User: What surface of the target does this nanobody cover? The target is a TetR family transcriptional regulator C-terminal domain-containing protein from Brevibacterium permense.

Target sequence: MLHRRWQQRLSAKRWPEDPRLAIREAWCEALPLDDDRRLETHVWLASSITARSVSARQALGSINEGLDRLCANTIEVYTGRVGDASARTALRAFTDGLALNGIVDPERFTPSVVESSLDLYLDGLQRPDQ

Starting nanobody: QVQLQESGGGLVEAGGSLRLSCLGSGLISKIMLRGWFRQAPGKEREFVASIYRTGGLINYADSVKGRFTISRDNAKNTVYLQMSSLKPEDTAVYYCAGGSLVDERVWGQGTQVTVSS

The two are predicted to dock like this:
């Protein structure tokens, strides 16, 4: 299934030593940056609206759990805060918006626009306060 | 499959020091982040410290900053928690946890740390 493709790519990936670069590369695997990822994103979006069978809902649930874990790890890596549910929700909403717009408005949300928007968001995440 | 095994717990007097070890085995190359959590009786499991696989990017809970140091030895596939200036409030079962960026975390069995007053 398509959720296993994403997980299989991440499982086989050689990760950079820089943890922020590793996070960025993981998000790039989940965003519609080429034809295969666009297909995966399109299926994820369509399933979010219409999935009715048990197997379809389980596959969608598995994808969304992986995205939620990536959000949690992203916030921990960038801010040092564990369990910050508001920050995780904001990141999830933002990345879902990039994925959606990469599908419905691909001429404006080109791969380079999606990547630079991701970079801008990640760079703006708050470092731990004094 | 990844397995994590803690060691180094015990009884120590307040103000004392202890070093915990977390040995990883199996497909540990897939573990990007390793950390320590603790659970005191009747309380929820809470975060203590974390370290990225390559030794960069270290995080600490506020309650342990300045007293605890997380480190790693990649040749031994081991993550350490050096605890100093221990307080009775640090008494808990300490768990090692590890995970990839997207997979469910793997947990060790835990090691008891008891700090007497």

Reply: It covers a largely nonpolar helical patch that includes target P19, A22, I23, L70 and V77, along with polar N73 and loop residues W15, E17, G80 and V82. Numbering is sequential along each chain, without an antibody scheme. All structures and binding effects here are computed estimates, untested by experiment.

User: With the starting design as the template, what does Y52R in CDR2 do?

Reply: It is predicted to weaken binding, so the template stays. Binder Y52 rests against target P19, a favorable pairing of an aromatic ring with proline. Losing that may be the cost, but the variant cannot be placed reliably, so the arginine's contacts are unknown.

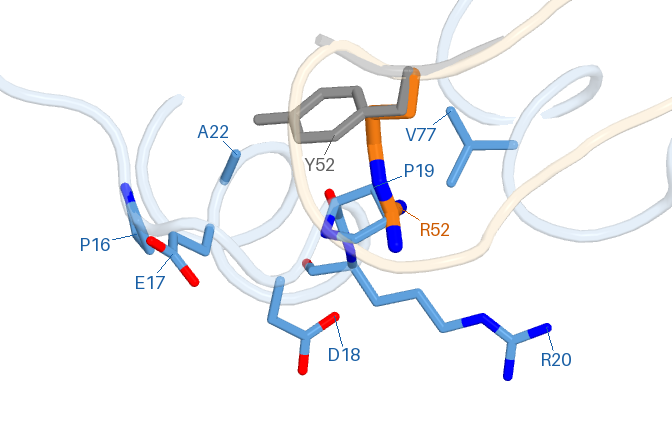
Y52R is overlaid on the template's pose near target E17, P19 and V77, with the old side chain gray, the new one orange and target residues blue. Each close-up shows one of several predicted models, with close polar atoms joined by dashes; the text goes by what most predictions agree on, which may be fewer bonds.

User: What about L101Q with V102L in CDR3?

Reply: Predicted affinity is much lower. In the template, binder L101 lies among target W15, A22, I23 and N73, while binder V102 touches target W6, L10, G66 and L70. Polar glutamine plausibly suits this greasy patch poorly, though there is no dependable pose and either mutation could be responsible.

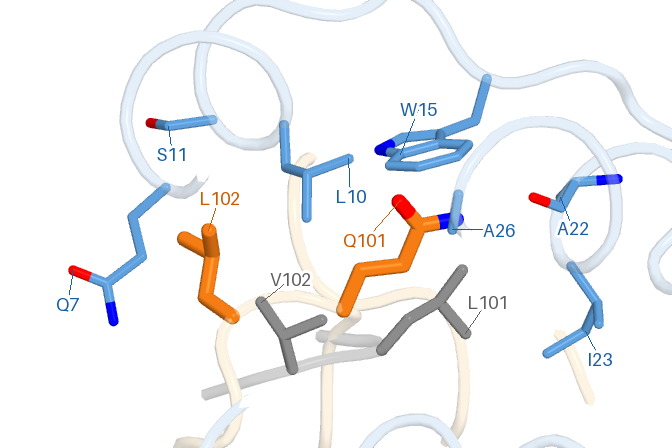
L101Q and V102L are overlaid on the template's pose beside target L10, W15, A22 and I23.

User: And M32V in CDR1 together with Y52I?

Reply: The pair is predicted to be severely damaging. Binder M32 leans on target W15, and binder Y52 on target P19. Shorter, branched side chains may fail to reach those partners, but the variant's placement is too uncertain to tell.

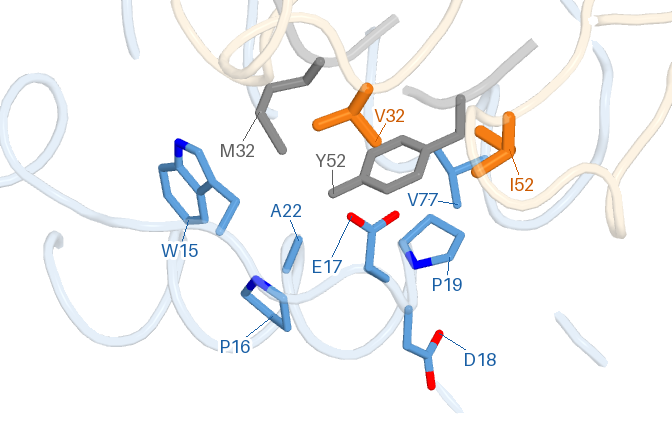
M32V and Y52I appear with target W15, P19, A22 and V77.

User: How do T54V in CDR2 and G99L in CDR3 fare?

Reply: They are predicted to strengthen binding, and this variant becomes the template. Binder V54 still touches target E17 but lacks threonine's hydrogen bond to its backbone. Binder L99 reaches target N73 and E76, where glycine has no stable contact.

The pose also shifts. Binder M32 moves from target W15 to P19, and binder L33 and F37 pick up target E76 and V82, respectively. Binder L57 leaves target V77, and binder L101 loses its backbone bond to target L70. The added packing may outweigh these losses, though neither mutation is tested alone.

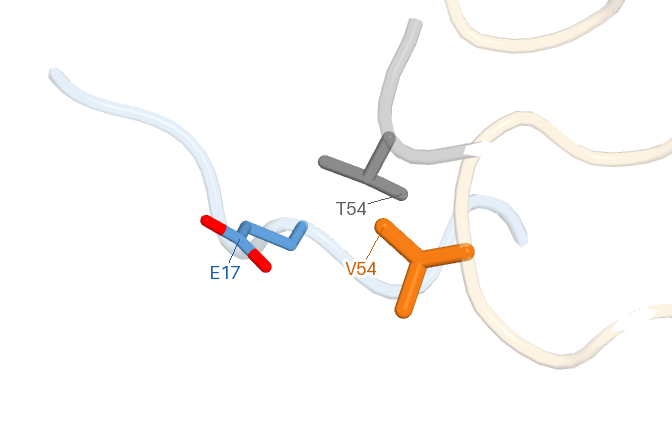
T54V is shown beside target E17.

User: What happens with Y52L and N59S in CDR2?

Reply: They are predicted to destabilize the complex greatly. In this template, binder Y52 touches target P19 and V77 and hydrogen-bonds to target R127 and the V77 backbone. Binder N59 contacts target G80 and also bonds to R127. Leucine's side chain cannot hydrogen-bond and serine has less reach, which might undo this network, but no reliable pose emerges.

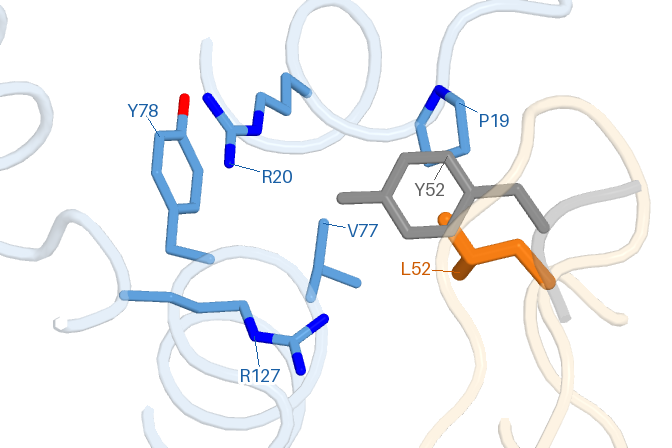
Y52L is shown near target P19, V77, Y78 and R127.

User: Suppose Y52R is combined with V54I?

Reply: Predicted affinity is much higher, and both mutations enter the template. Binder R52 keeps tyrosine's contacts with target P19 and V77 and trades the bond to R127 for one to the Y78 backbone. Arginine's long, donor-rich side chain suits neighboring backbone carbonyls. At binder position 54, packing moves from target E17 to P19.

Elsewhere, binder R53 gains a salt bridge to target E17, and binder M32 exchanges target P19 for A22 and V77. Binder F37 and N59 let go of target V82 and R127. Since Y52R alone is unfavorable in the starting design, its value probably depends on I54, the shifted pose, or both.

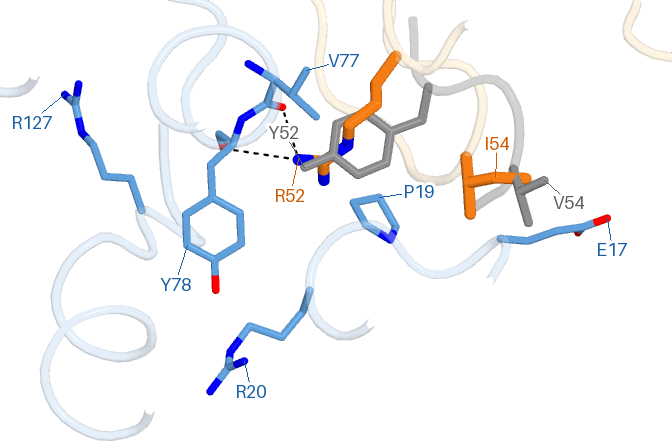
Y52R and V54I appear with target E17, P19, V77 and Y78.

User: What do R53F in CDR2 and L99M do?

Reply: They are predicted to weaken binding sharply. Phenylalanine removes binder R53's salt bridge with target E17 and finds no lasting partner. Binder M99 only grazes target E76, V77 and V82, whereas leucine sits against N73 and E76. Binder F37 regains target V82, but binder R52 loses target P19. Both mutations could contribute.

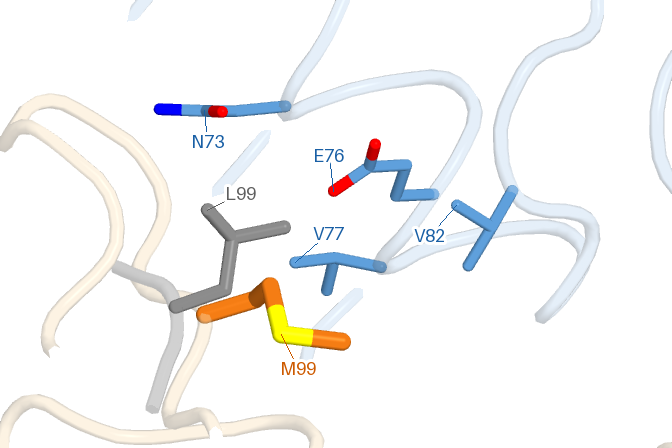
L99M is shown with target N73, E76, V77 and V82.

User: And L101F by itself?

Reply: Predicted affinity is lower. Like leucine, binder F101 touches target A22, I23 and V77 and bonds through its backbone to target N73. Binder M32, however, loses target A22, suggesting that the larger ring crowds a neighbor without adding a contact.

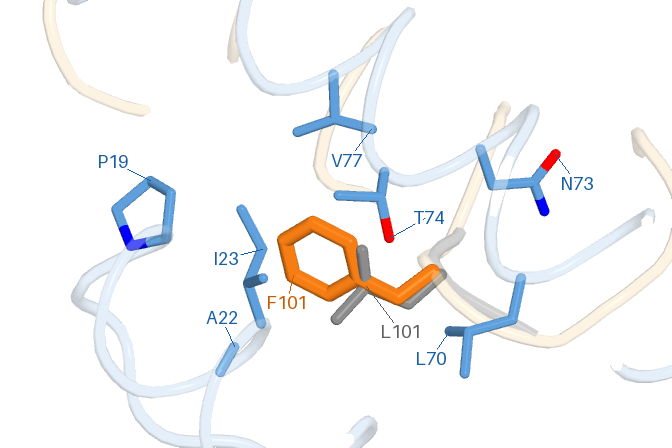
L101F appears among target A22, I23, N73 and V77.

User: How does M32Y compare?

Reply: It is predicted to be advantageous and joins the template. Binder Y32 retains methionine's contacts with target W15, A22 and V77, adds P19, and hydrogen-bonds to the P16 backbone. Binder K30 and L101 also gain contact with target W15. A broad ring with a polar tip seems to suit this nonpolar patch edged by backbone.

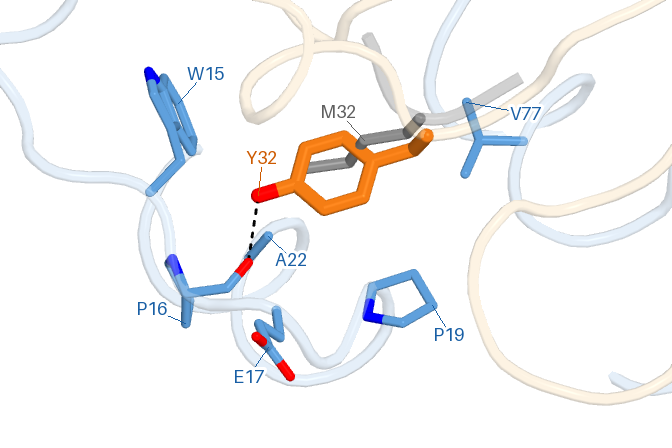
M32Y is shown with target W15, P16, P19, A22 and V77.

User: What about L101V and R105Y, both in CDR3?

Reply: Together they are predicted to destabilize the complex. The shorter binder V101 keeps target A22, I23 and the bond to N73, but no longer reaches W15 or V77. Binder Y105 touches and hydrogen-bonds to target E76, replacing arginine's salt bridge. Lost packing, lost charge pairing or both may explain the result.

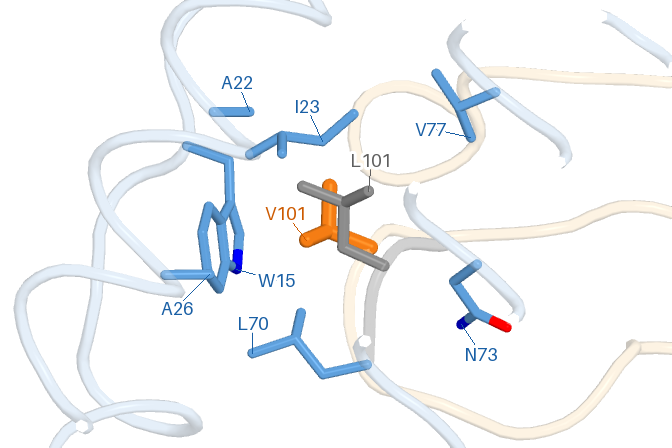
L101V is shown near target W15, A22, I23 and V77.

User: What follows from L57T in CDR2 with L99F?

Reply: This variant is predicted to weaken binding greatly. Binder T57 loses leucine's contact with target T79, and binder F99 keeps target E76 but trades N73 for V82. Binder L33 and S50 gain contacts with target G80, while binder K30, L33 and R52 lose target W15, V77 and P19, respectively. The binder may be loosening from the nonpolar patch, through either mutation.

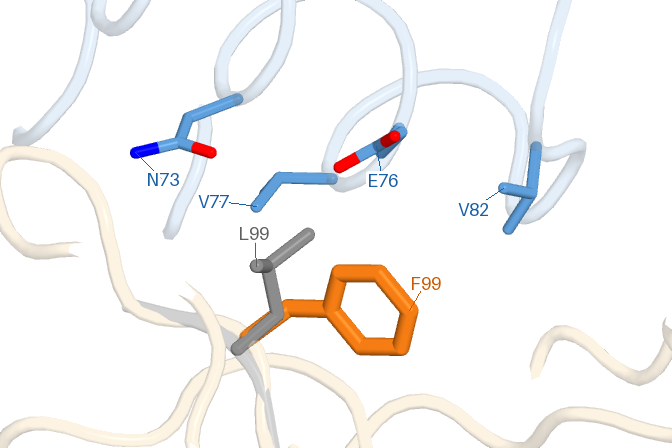
L99F appears beside target N73, E76, V77 and V82.

User: And E104P in CDR3?

Reply: The mutation is predicted to be damaging. Binder E104 forms a salt bridge with target R69, whereas uncharged proline merely rests against it. Binder R52 also loses its bond to the target Y78 backbone. The missing charge pair is a likely cause, and proline may constrain the loop as well.

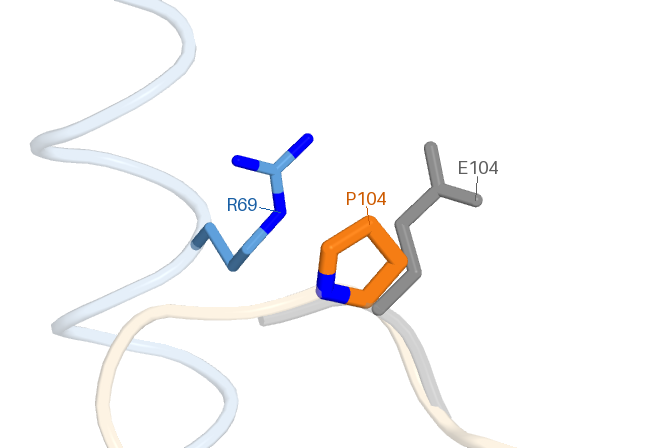
E104P is shown next to target R69.

User: How do R52S and L101Y fare?

Reply: Predicted affinity is far lower. Serine is probably too short to reproduce binder R52's bonds to the target V77 and Y78 backbones, and tyrosine may crowd the space that binder L101 fills beside target A22 and I23. Without a trustworthy pose, both ideas remain inferences.

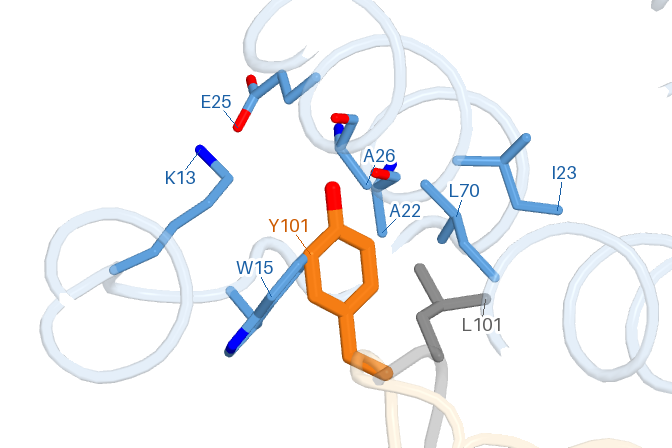
L101Y is overlaid on the template's pose near target W15, A22, I23 and L70.

User: What about R53K with S100T in CDR3?

Reply: They are predicted to destabilize the complex severely. Binder K53 forms a salt bridge with target E17, which arginine only brushes in this template, and binder T100 keeps serine's backbone bond to target N73. Those contacts do not explain the drop. Losses elsewhere might: binder K30 and L33 leave target W15 and V77, and binder R52 loses its bond to target Y78.

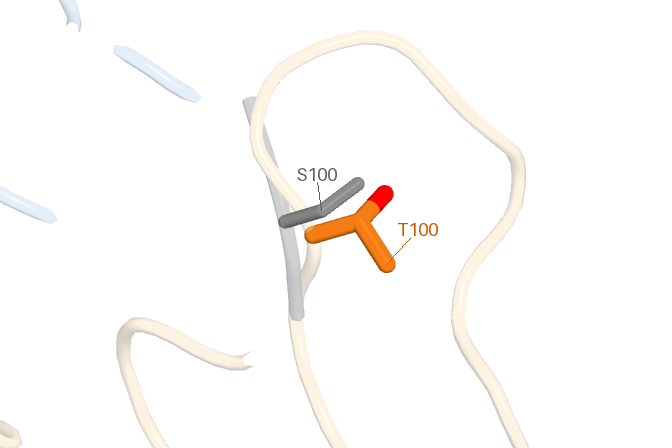
S100T is shown with no target residue near enough to draw.

User: And S100K alone?

Reply: It is predicted to be highly damaging. The backbone bond to target N73 survives, but binder K30 loses target W15, binder Y32 loses target V77, and binder R52 no longer bonds to target Y78. A side chain larger than serine may disturb how the loops sit, which would also fit the S100T variant.

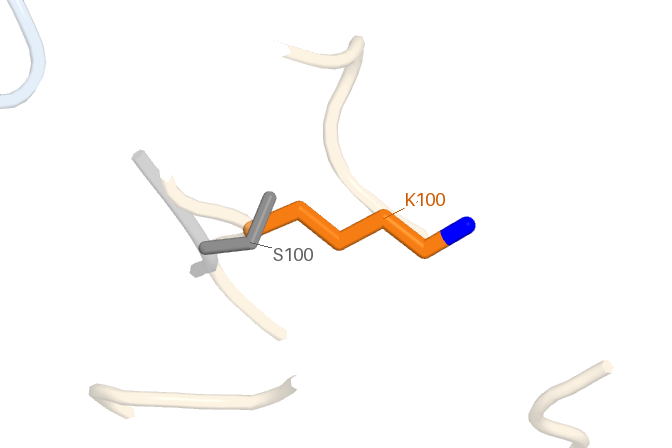
S100K is shown with no target residue within drawing range.

User: Which design comes out best overall?

Reply: It is the template carrying M32Y, Y52R, T54I (by way of valine) and G99L. Its predicted affinity is much higher than the starting design's, and its interface is modeled with confidence.

Final sequence: QVQLQESGGGLVEAGGSLRLSCLGSGLISKIYLRGWFRQAPGKEREFVASIRRIGGLINYADSVKGRFTISRDNAKNTVYLQMSSLKPEDTAVYYCAGLSLVDERVWGQGTQVTVSS

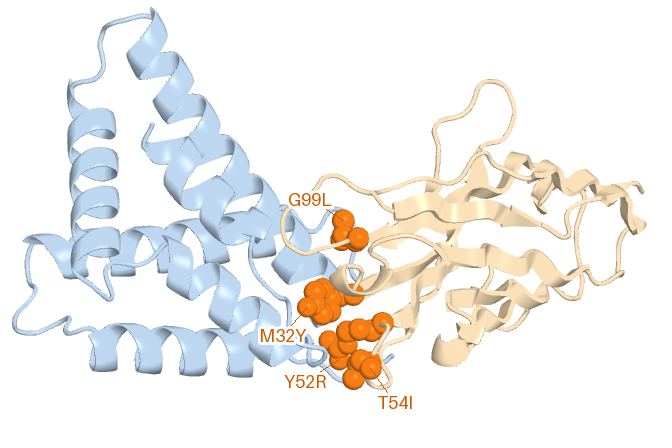
The whole final complex shows the target in pale blue and the binder in pale orange, with side chains that differ from the start as orange spheres.

User: What does this target want from a binder?

Reply: The predictions favor close packing over target W15, P19, A22, I23 and V77. On the binder, that means tyrosine at 32, which also bonds to the target backbone, and leucine at 101, where phenylalanine does less well. Binder R52, in the company of I54, bonds to the backbone of target V77 and Y78.

Along the target helix bearing R69, N73 and E76, the favored binder has leucine at 99, a small serine at 100, and CDR3 backbone bonds to target N73. Binder E104 and R105 supply opposite charges for target R69 and E76.

The predictions argue against phenylalanine at binder position 101, lysine at 100 and proline at 104, each tested alone. Paired mutations suggest, less certainly, avoiding shorter side chains at 52, smaller or polar ones at 101, and methionine or phenylalanine at 99. They also favor judging a residue in context, since Y52R lowers predicted affinity in the starting design yet belongs to the best one.